# Side-chain replacements in a nanobody modelled against a DUF3240 protein

The target was a DUF3240 domain-containing protein from Haliea, possibly a single domain of it: MDELLVIMVPRELHDEMVDALMSLPDVSGFTVAAVSGFSREHSRLSLAEQVEGSRRISRFEVLHAPTQRPSLLMALASVAGRDRLRYWVQPVLESGYIGSDAAKPTLE

The starting binder was a nanobody (VHH): EVQLQASGGGLVQAGGSLRLSCAASRSISSFRSMGWYRQAPGKQRELVASILRNGLTLYPDSVKGRFAISRDNAENTVYLQMNSLKPEDTAVYYCNTWVSGGQQFWGQGTQVTVSS

Backbone model:
């Protein structure tokens, strides 16, 4: 049963996180969304972020088998270094590919 | 197209050391990462060490503190220094690189055998 790792990565760490995840042999892929983070705590915002009133974040989503989680967390910890990055892991009820050749089309 | 040549494997007694080399056919300064992976008979290939473009290194707990990855951009070569070797480190070791555009390239393996 697969899991979904979600991690909020500050924009300045985006490339490092991509490189780290791509070095893991069992990671088939991941997606990244640019998002804005909002909190009552403003002391961690850059000057540009203070003007915008939000934090620039890359939200990474990594579908994985539970046996891969230790390697993923090691990579996340290495990229974070002295920073703390918010993450969580969600259970996935079902995953797969739509459009496989399991059924023959009737229109030939 | 990137060709990788791994070398430096061999037979060593437990507690010994080996240094693996992975020579690339072109400049490695632009590679996003280079890494060492190993596969023992009947097991899946696993990461042993990786070095990212910015110099950050990744190690699983099984080798952390015993193995060190480094690169020499002038020689287009990545090294794996393996110290305090254990019989469970016995495997075929492969180097790999990730380049811009999403392609991965694998070297041929080099055998490391650690006897007790």

The site comprised target residues E16, V18, D19, A20, M22, S23, M74, A75, S78 and V79 in helices, and L24, P25 and D26 in a loop. Numbering was sequential along each chain and followed no antibody scheme. All structures and binding outcomes were computed, and none was measured.

Every replacement was made in the binder, on the running best, which was initially the starting design.

## 1. R32F + S50T + R53F

Binder R32 (CDR1) and R53 (CDR2) formed salt bridges with target D19, while S50 (CDR2) grazed target S23. Per the model, these replacements probably impaired recognition severely. No reliable complex emerged, plausibly because phenylalanines could not balance the charge of D19.

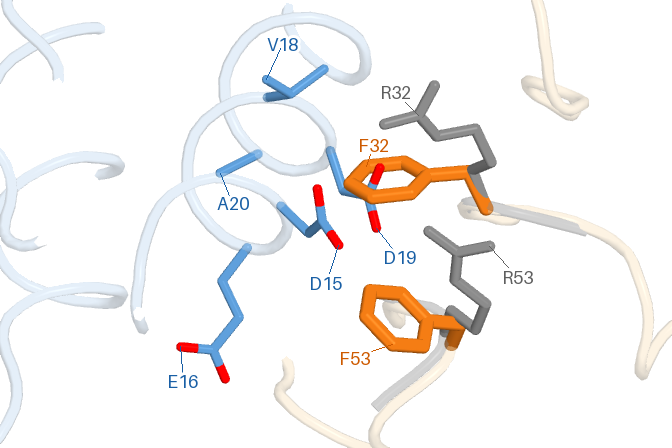
R32F + R53F overlaid on the earlier pose near target E16, D19 and A20, with old side chains gray, new ones orange and target residues blue. Dashes in these pictures mark polar contacts in a single prediction; the text counts only contacts that most of the models share.

## 2. R32S + S50D

Binder R32 lay against target D19 as well as pairing with its charge, and S50 sat at the edge of target S23. With these replacements, predicted binding came out far weaker than for the running best. The placement was uncertain. Removing a positive charge and adding a negative one may have suited this acidic site poorly.

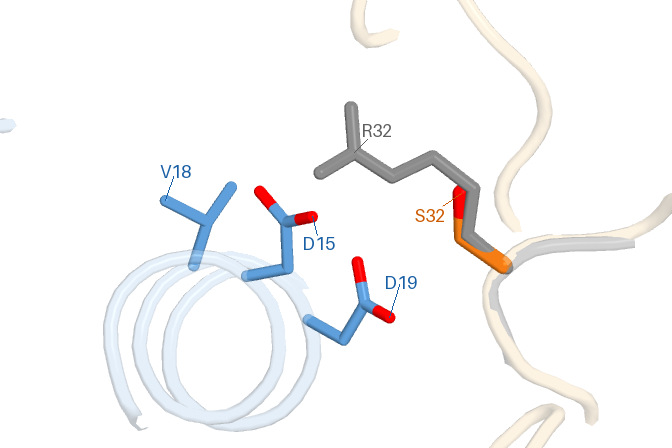
R32S overlaid on the earlier pose near target D15, V18 and D19.

## 3. S33L + S50P

Binder S33 (CDR1) brushed target D19 and S23, and S50 also brushed S23. Relative to the running best, this pair made a much poorer predicted binder. No dependable pose was found. Leucine may have crowded the helix, or proline may have distorted the binder's backbone.

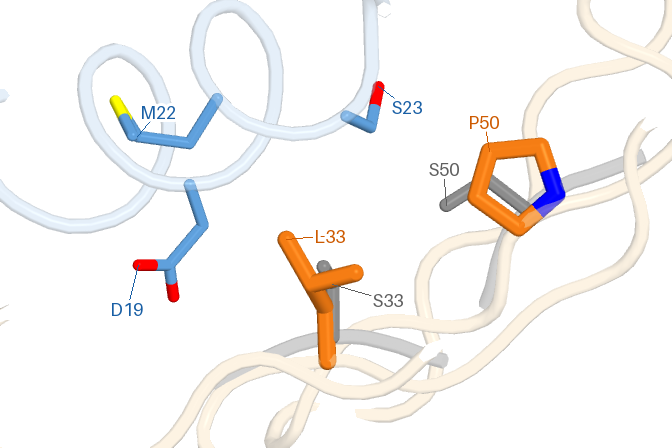
S33L + S50P near target D19, M22 and S23.

## 4. R32W + N54R + W98Y

Binder R32 paired with target D19, N54 (CDR2) hydrogen-bonded to target E16, and W98 (CDR3) rested on target M22. As a result of these replacements, much of the predicted affinity was lost. The model could not place the binder confidently. An arginine added at 54 apparently did not make up for the other changes.

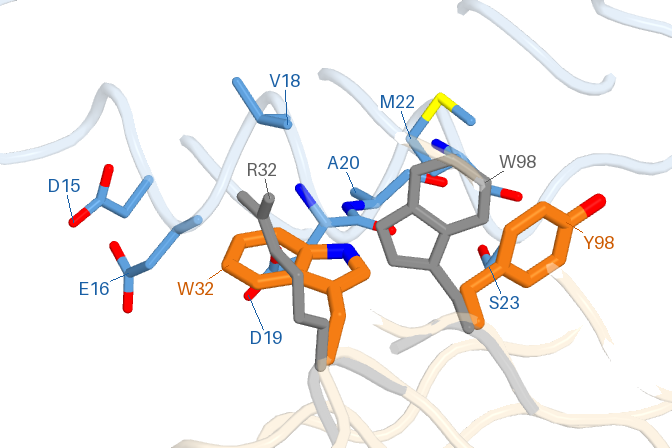
R32W + W98Y overlaid on the earlier pose near target D19, M22 and S23.

## 5. L58F

Binder L58 (CDR2) bridged the two helices, touching target A20 and M74. Per the model, L58F probably impaired recognition. The pose became unreliable even though the side chain remained hydrophobic, suggesting that a rigid ring fitted this space less well than leucine.

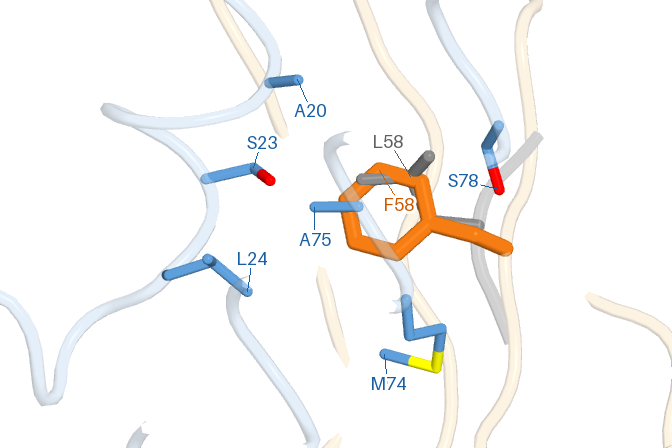
L58F near target A20, M74 and S78.

## 6. R32K + N54Y

Binder R32 supplied a salt bridge to target D19, and N54 a hydrogen bond to target E16. With these replacements, computed binding came out far weaker, and no trustworthy complex was obtained. Lysine kept the charge but may have lacked the hydrogen-bonding geometry of arginine. Alternatively, tyrosine may have been too bulky beside E16.

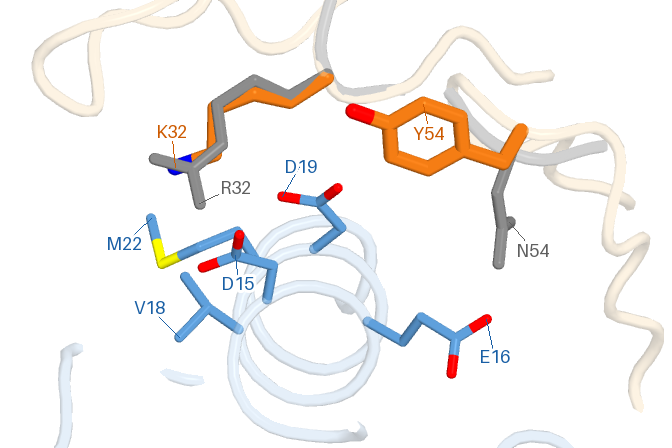
R32K + N54Y overlaid on the earlier pose near target E16 and D19.

## 7. S33N + L58G

Binder S33 lay at the margin of target D19 and S23, while L58 contacted target A20 and M74. Relative to the running best, the variant was predicted to be a much poorer binder. Its docking was uncertain. Glycine presumably left the hydrophobic patch uncovered, although S33N may also have contributed.

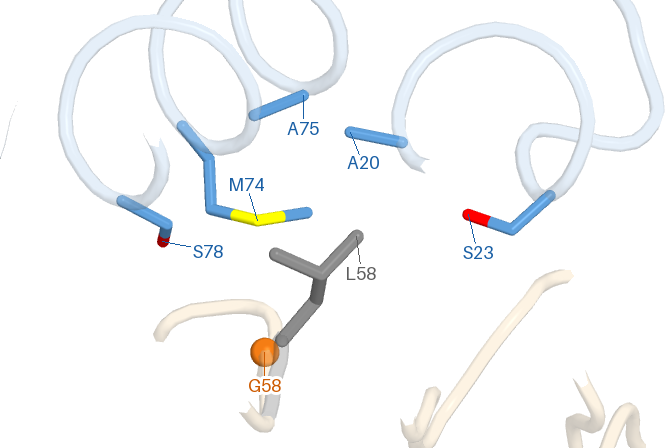
L58G overlaid on the earlier pose near target A20, M74 and S78.

## 8. Y59G

Binder Y59 (CDR2) made only marginal contact with target M74. As a result of Y59G, predicted affinity was lost, along with a credible pose. So light a contact did not explain the outcome, and the tyrosine may instead have supported the binder's own structure.

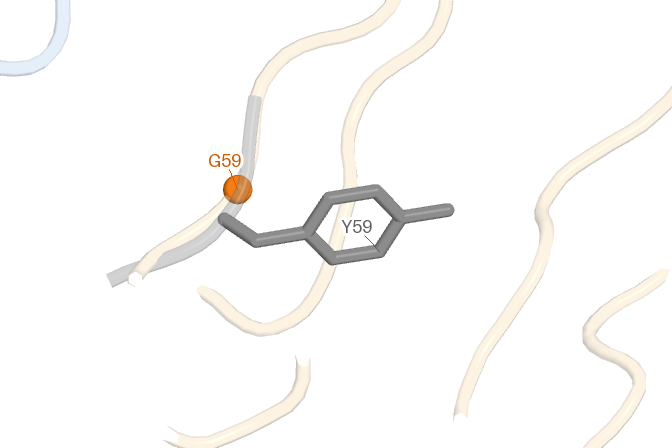
Y59G, with no target residue close enough to be drawn.

## 9. L56I

Binder L56 (CDR2) rested against target S78 and V79. Per the model, L56I probably enhanced recognition, and the variant became the running best. I56 kept the contact with S78 but exchanged V79 for target E16. Since the two residues are isomers, the likely cause was shape, with the β-branched side chain fitting better between the helices.

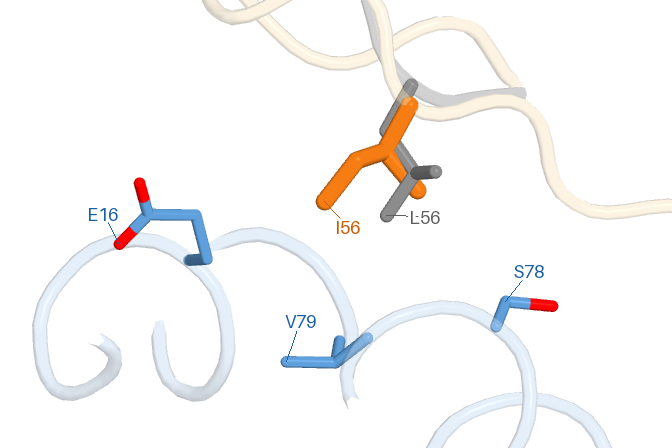
L56I near target E16, S78 and V79.

## 10. W98I

In the running best, binder W98 covered target M22 and hydrogen-bonded to its backbone. With W98I, predicted binding came out weaker. I98 touched target S23 instead of M22, and binder L58 lost contact with target A20. The shorter, branched side chain seemed to reach M22 poorly and to shift the interface.

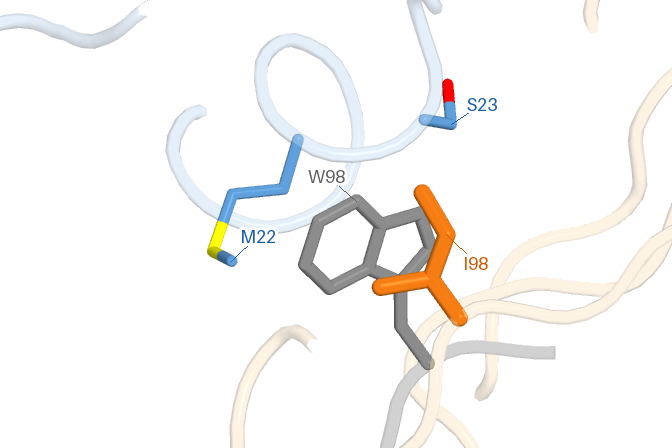
W98I near target M22 and S23.

## 11. S33D

Binder S33 only skimmed target S23. Relative to the running best, S33D made a much poorer predicted binder. No convincing pose remained. A carboxylate this close to target D19 was probably repelled, and any side chain larger than serine may have been hard to accommodate.

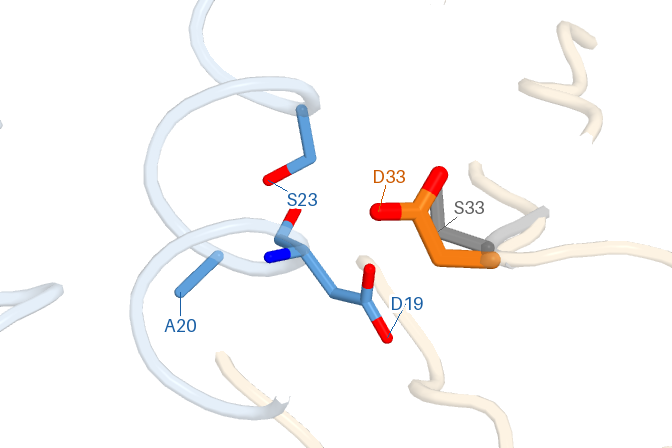
S33D overlaid on the earlier pose near target D19, A20 and S23.

## 12. R32F

Binder R32 formed a salt bridge with target D19. As a result of R32F alone, predicted affinity fell sharply, and the binder could not be placed reliably. This isolated the contribution of position 32 and suggested that the arginine's pairing with D19 anchored the complex in a way an aromatic ring could not.

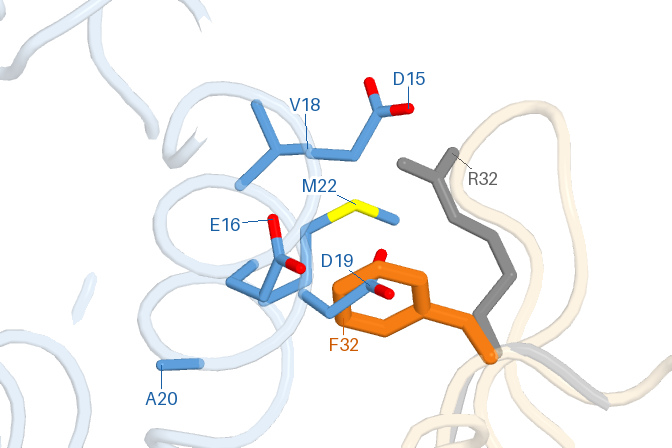
R32F overlaid on the earlier pose near target V18, D19 and M22.

## 13. L52F

Binder L52 (CDR2) sat against target D19 and A20. Per the model, L52F probably impaired recognition severely. The pose was poorly defined. Because alanine's small side chain allows a partner to approach the helix closely, there may have been no room for a ring.

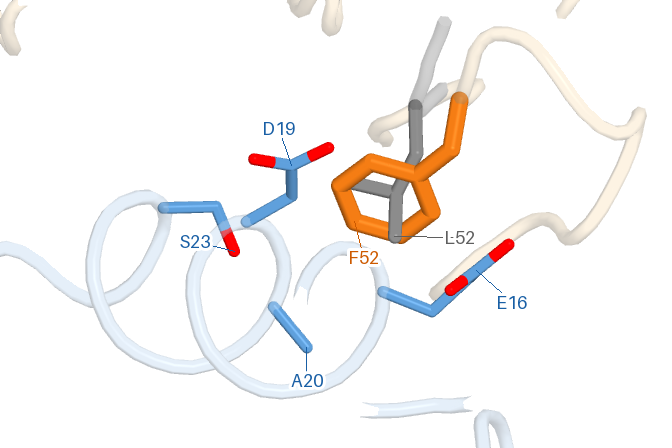
L52F near target E16, D19, A20 and S23.

## 14. S33D + R53L + G102A

Binder R53 paired with target D19, whereas S33 and G102 (CDR3) lightly touched target S23 and M22, respectively. With these replacements, modelled binding came out far weaker, and the complex was not reliably predicted. S33D had caused a large loss by itself, so little could be inferred about the other two.

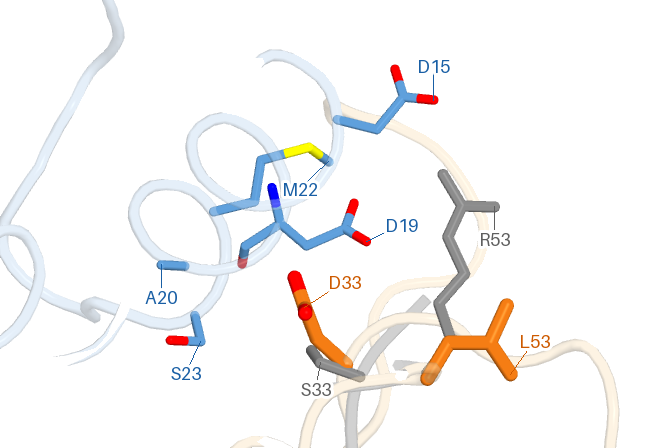
S33D + R53L overlaid on the earlier pose near target D19, A20 and S23.

## 15. R32N + R53N

Binder R32 and R53 both formed salt bridges with target D19. Relative to the running best, the double replacement made a much poorer predicted binder, with no well-supported pose. Asparagine can donate hydrogen bonds but is short and neutral, so polarity alone was apparently insufficient here.

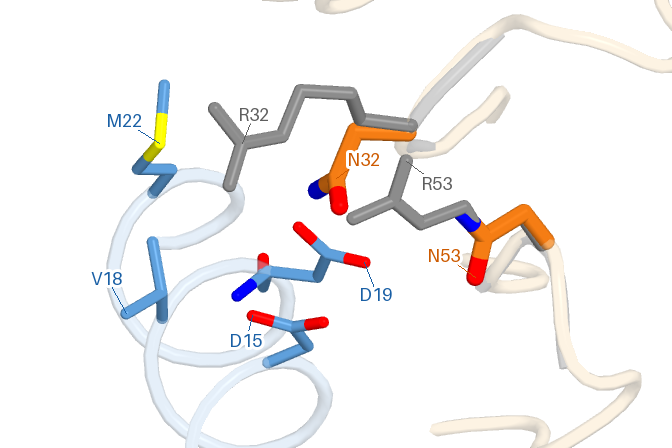
R32N + R53N overlaid on the earlier pose near target D15, V18 and D19.

## 16. T57L + W98M

Binder T57 (CDR2) grazed target S78, while W98 lay on target M22 and hydrogen-bonded to its backbone. As a result of these replacements, predicted affinity was gained, and both were carried forward.

L57 formed a hydrogen bond to S78 through its own backbone, and binder I56 gained contact with target V79. M98 lacked the tryptophan's hydrogen bond but touched both D19 and M22. Flexible, unbranched methionine may have followed the helix surface better than isoleucine had, although neither replacement could be credited alone.

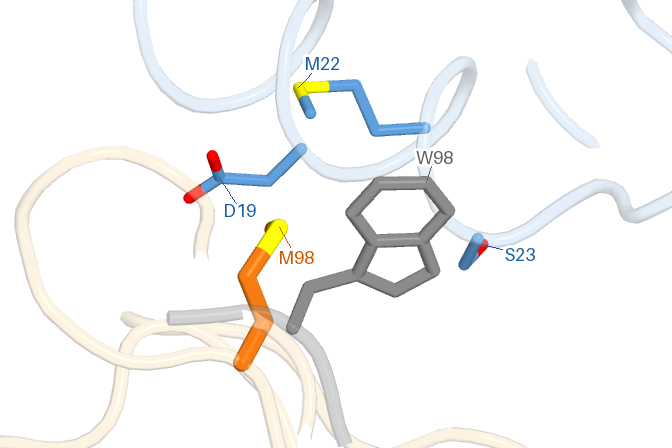
W98M near target D19, M22 and S23.

## 17. S50N + N54S + Q104I

Binder N54 hydrogen-bonded to target E16, while S50 and Q104 (CDR3) made faint contact with target S23 and M22, respectively. Per the model, these replacements probably enhanced recognition, and all three entered the running best.

N50 settled against S23, S54 touched E16 without the hydrogen bond, and I104 remained peripheral. Binder R53 lost its salt bridge to target D19. A closer fit at S23 may have outweighed the lost polar interactions, but the individual effects were not separated.

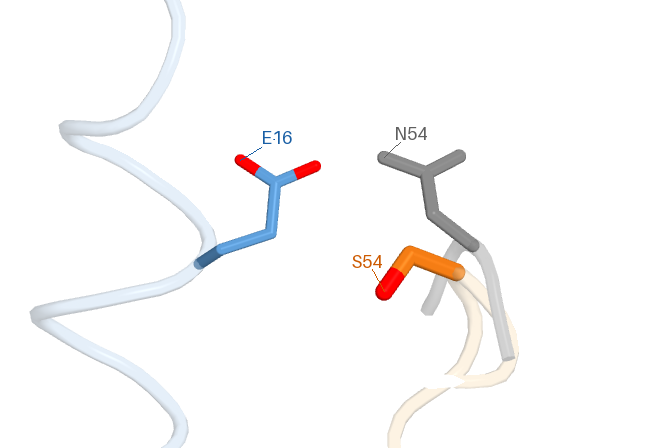
N54S beside target E16.

## 18. R32L + L52S + Y59N

Binder R32 paired with target D19, L52 covered target D19 and A20, and Y59 brushed target M74. With these replacements, predicted binding came out far weaker than for the running best. No secure pose was found. Losing both the charge and the hydrophobic cover at D19 was a plausible cause, although Y59N may have added to it.

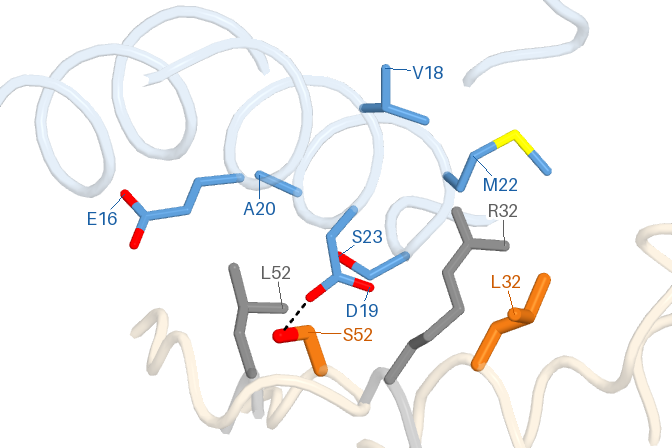
L52S + R32L near target E16, D19, A20 and M22.

## 19. S54N + M98I + I104F

Binder S54 touched target E16, M98 spanned target D19 and M22, and I104 lay at the fringe of M22. Relative to the running best, these replacements made a much poorer predicted binder.

N54 recovered its hydrogen bond to E16 and binder R53 its salt bridge to D19, while F104 stayed peripheral. However, I98 reached only M22, and binder N50 lost contact with target S23. The restored polar bonds apparently did not offset the poorer fit. This agreed with the earlier result for isoleucine at 98, without isolating it as the cause.

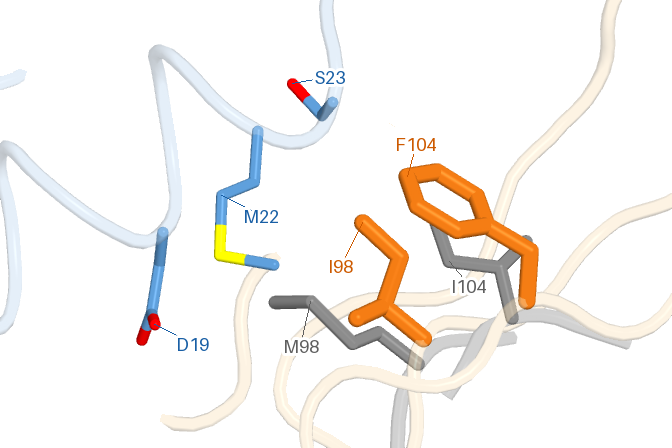
M98I + I104F near target D19, M22 and S23.

## The best design and the preferences of the target

The best design was variant 17, which carried S50N + N54S + L56I + T57L + W98M + Q104I. It was predicted to bind far better than the starting design, with a confidently modelled interface.

Its sequence was: EVQLQASGGGLVQAGGSLRLSCAASRSISSFRSMGWYRQAPGKQRELVANILRSGILLYPDSVKGRFAISRDNAENTVYLQMNSLKPEDTAVYYCNTMVSGGQIFWGQGTQVTVSS

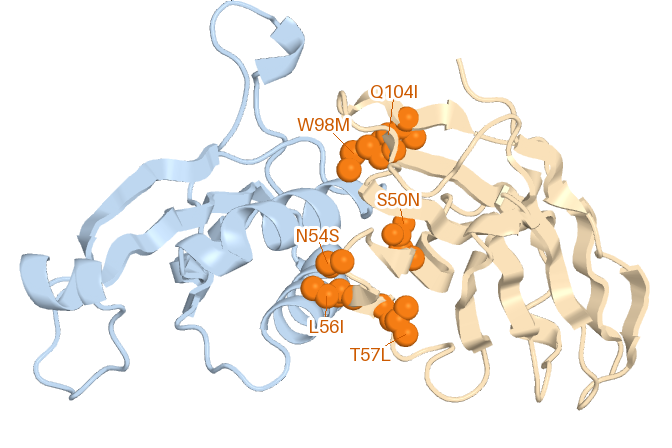
The final complex, with the target pale blue, the binder pale orange and side chains that differ from the start as orange spheres.

The predictions favored arginine at binder position 32, paired with target D19. Every variant that replaced it fared far worse, although only R32F was tested alone. The salt bridge from R53 was absent in the best design and so appeared less important. Framework Y37, which hydrogen-bonded to the backbone of target S23 and rested on P25 in both the starting and final designs, was never varied.

Around this anchor, the predictions favored medium-sized, nonaromatic hydrophobic side chains: leucine at 52 against target D19 and A20, isoleucine at 56 against E16 and S78, leucine at 58 against A20 and M74, and methionine at 98 across D19 and M22. The best design also used the backbone of L57 to bond with target S78, and compact polar residues at 50 and 54 to meet S23 and E16. Only L56I showed a predicted benefit in isolation.

The predictions argued against phenylalanine at 52 or 58, isoleucine at 98, aspartate at 33 near target D19, and removal of the Y59 side chain. Overall, they favored keeping the R32 salt bridge and fitting closely to the two helices over accumulating further polar bonds.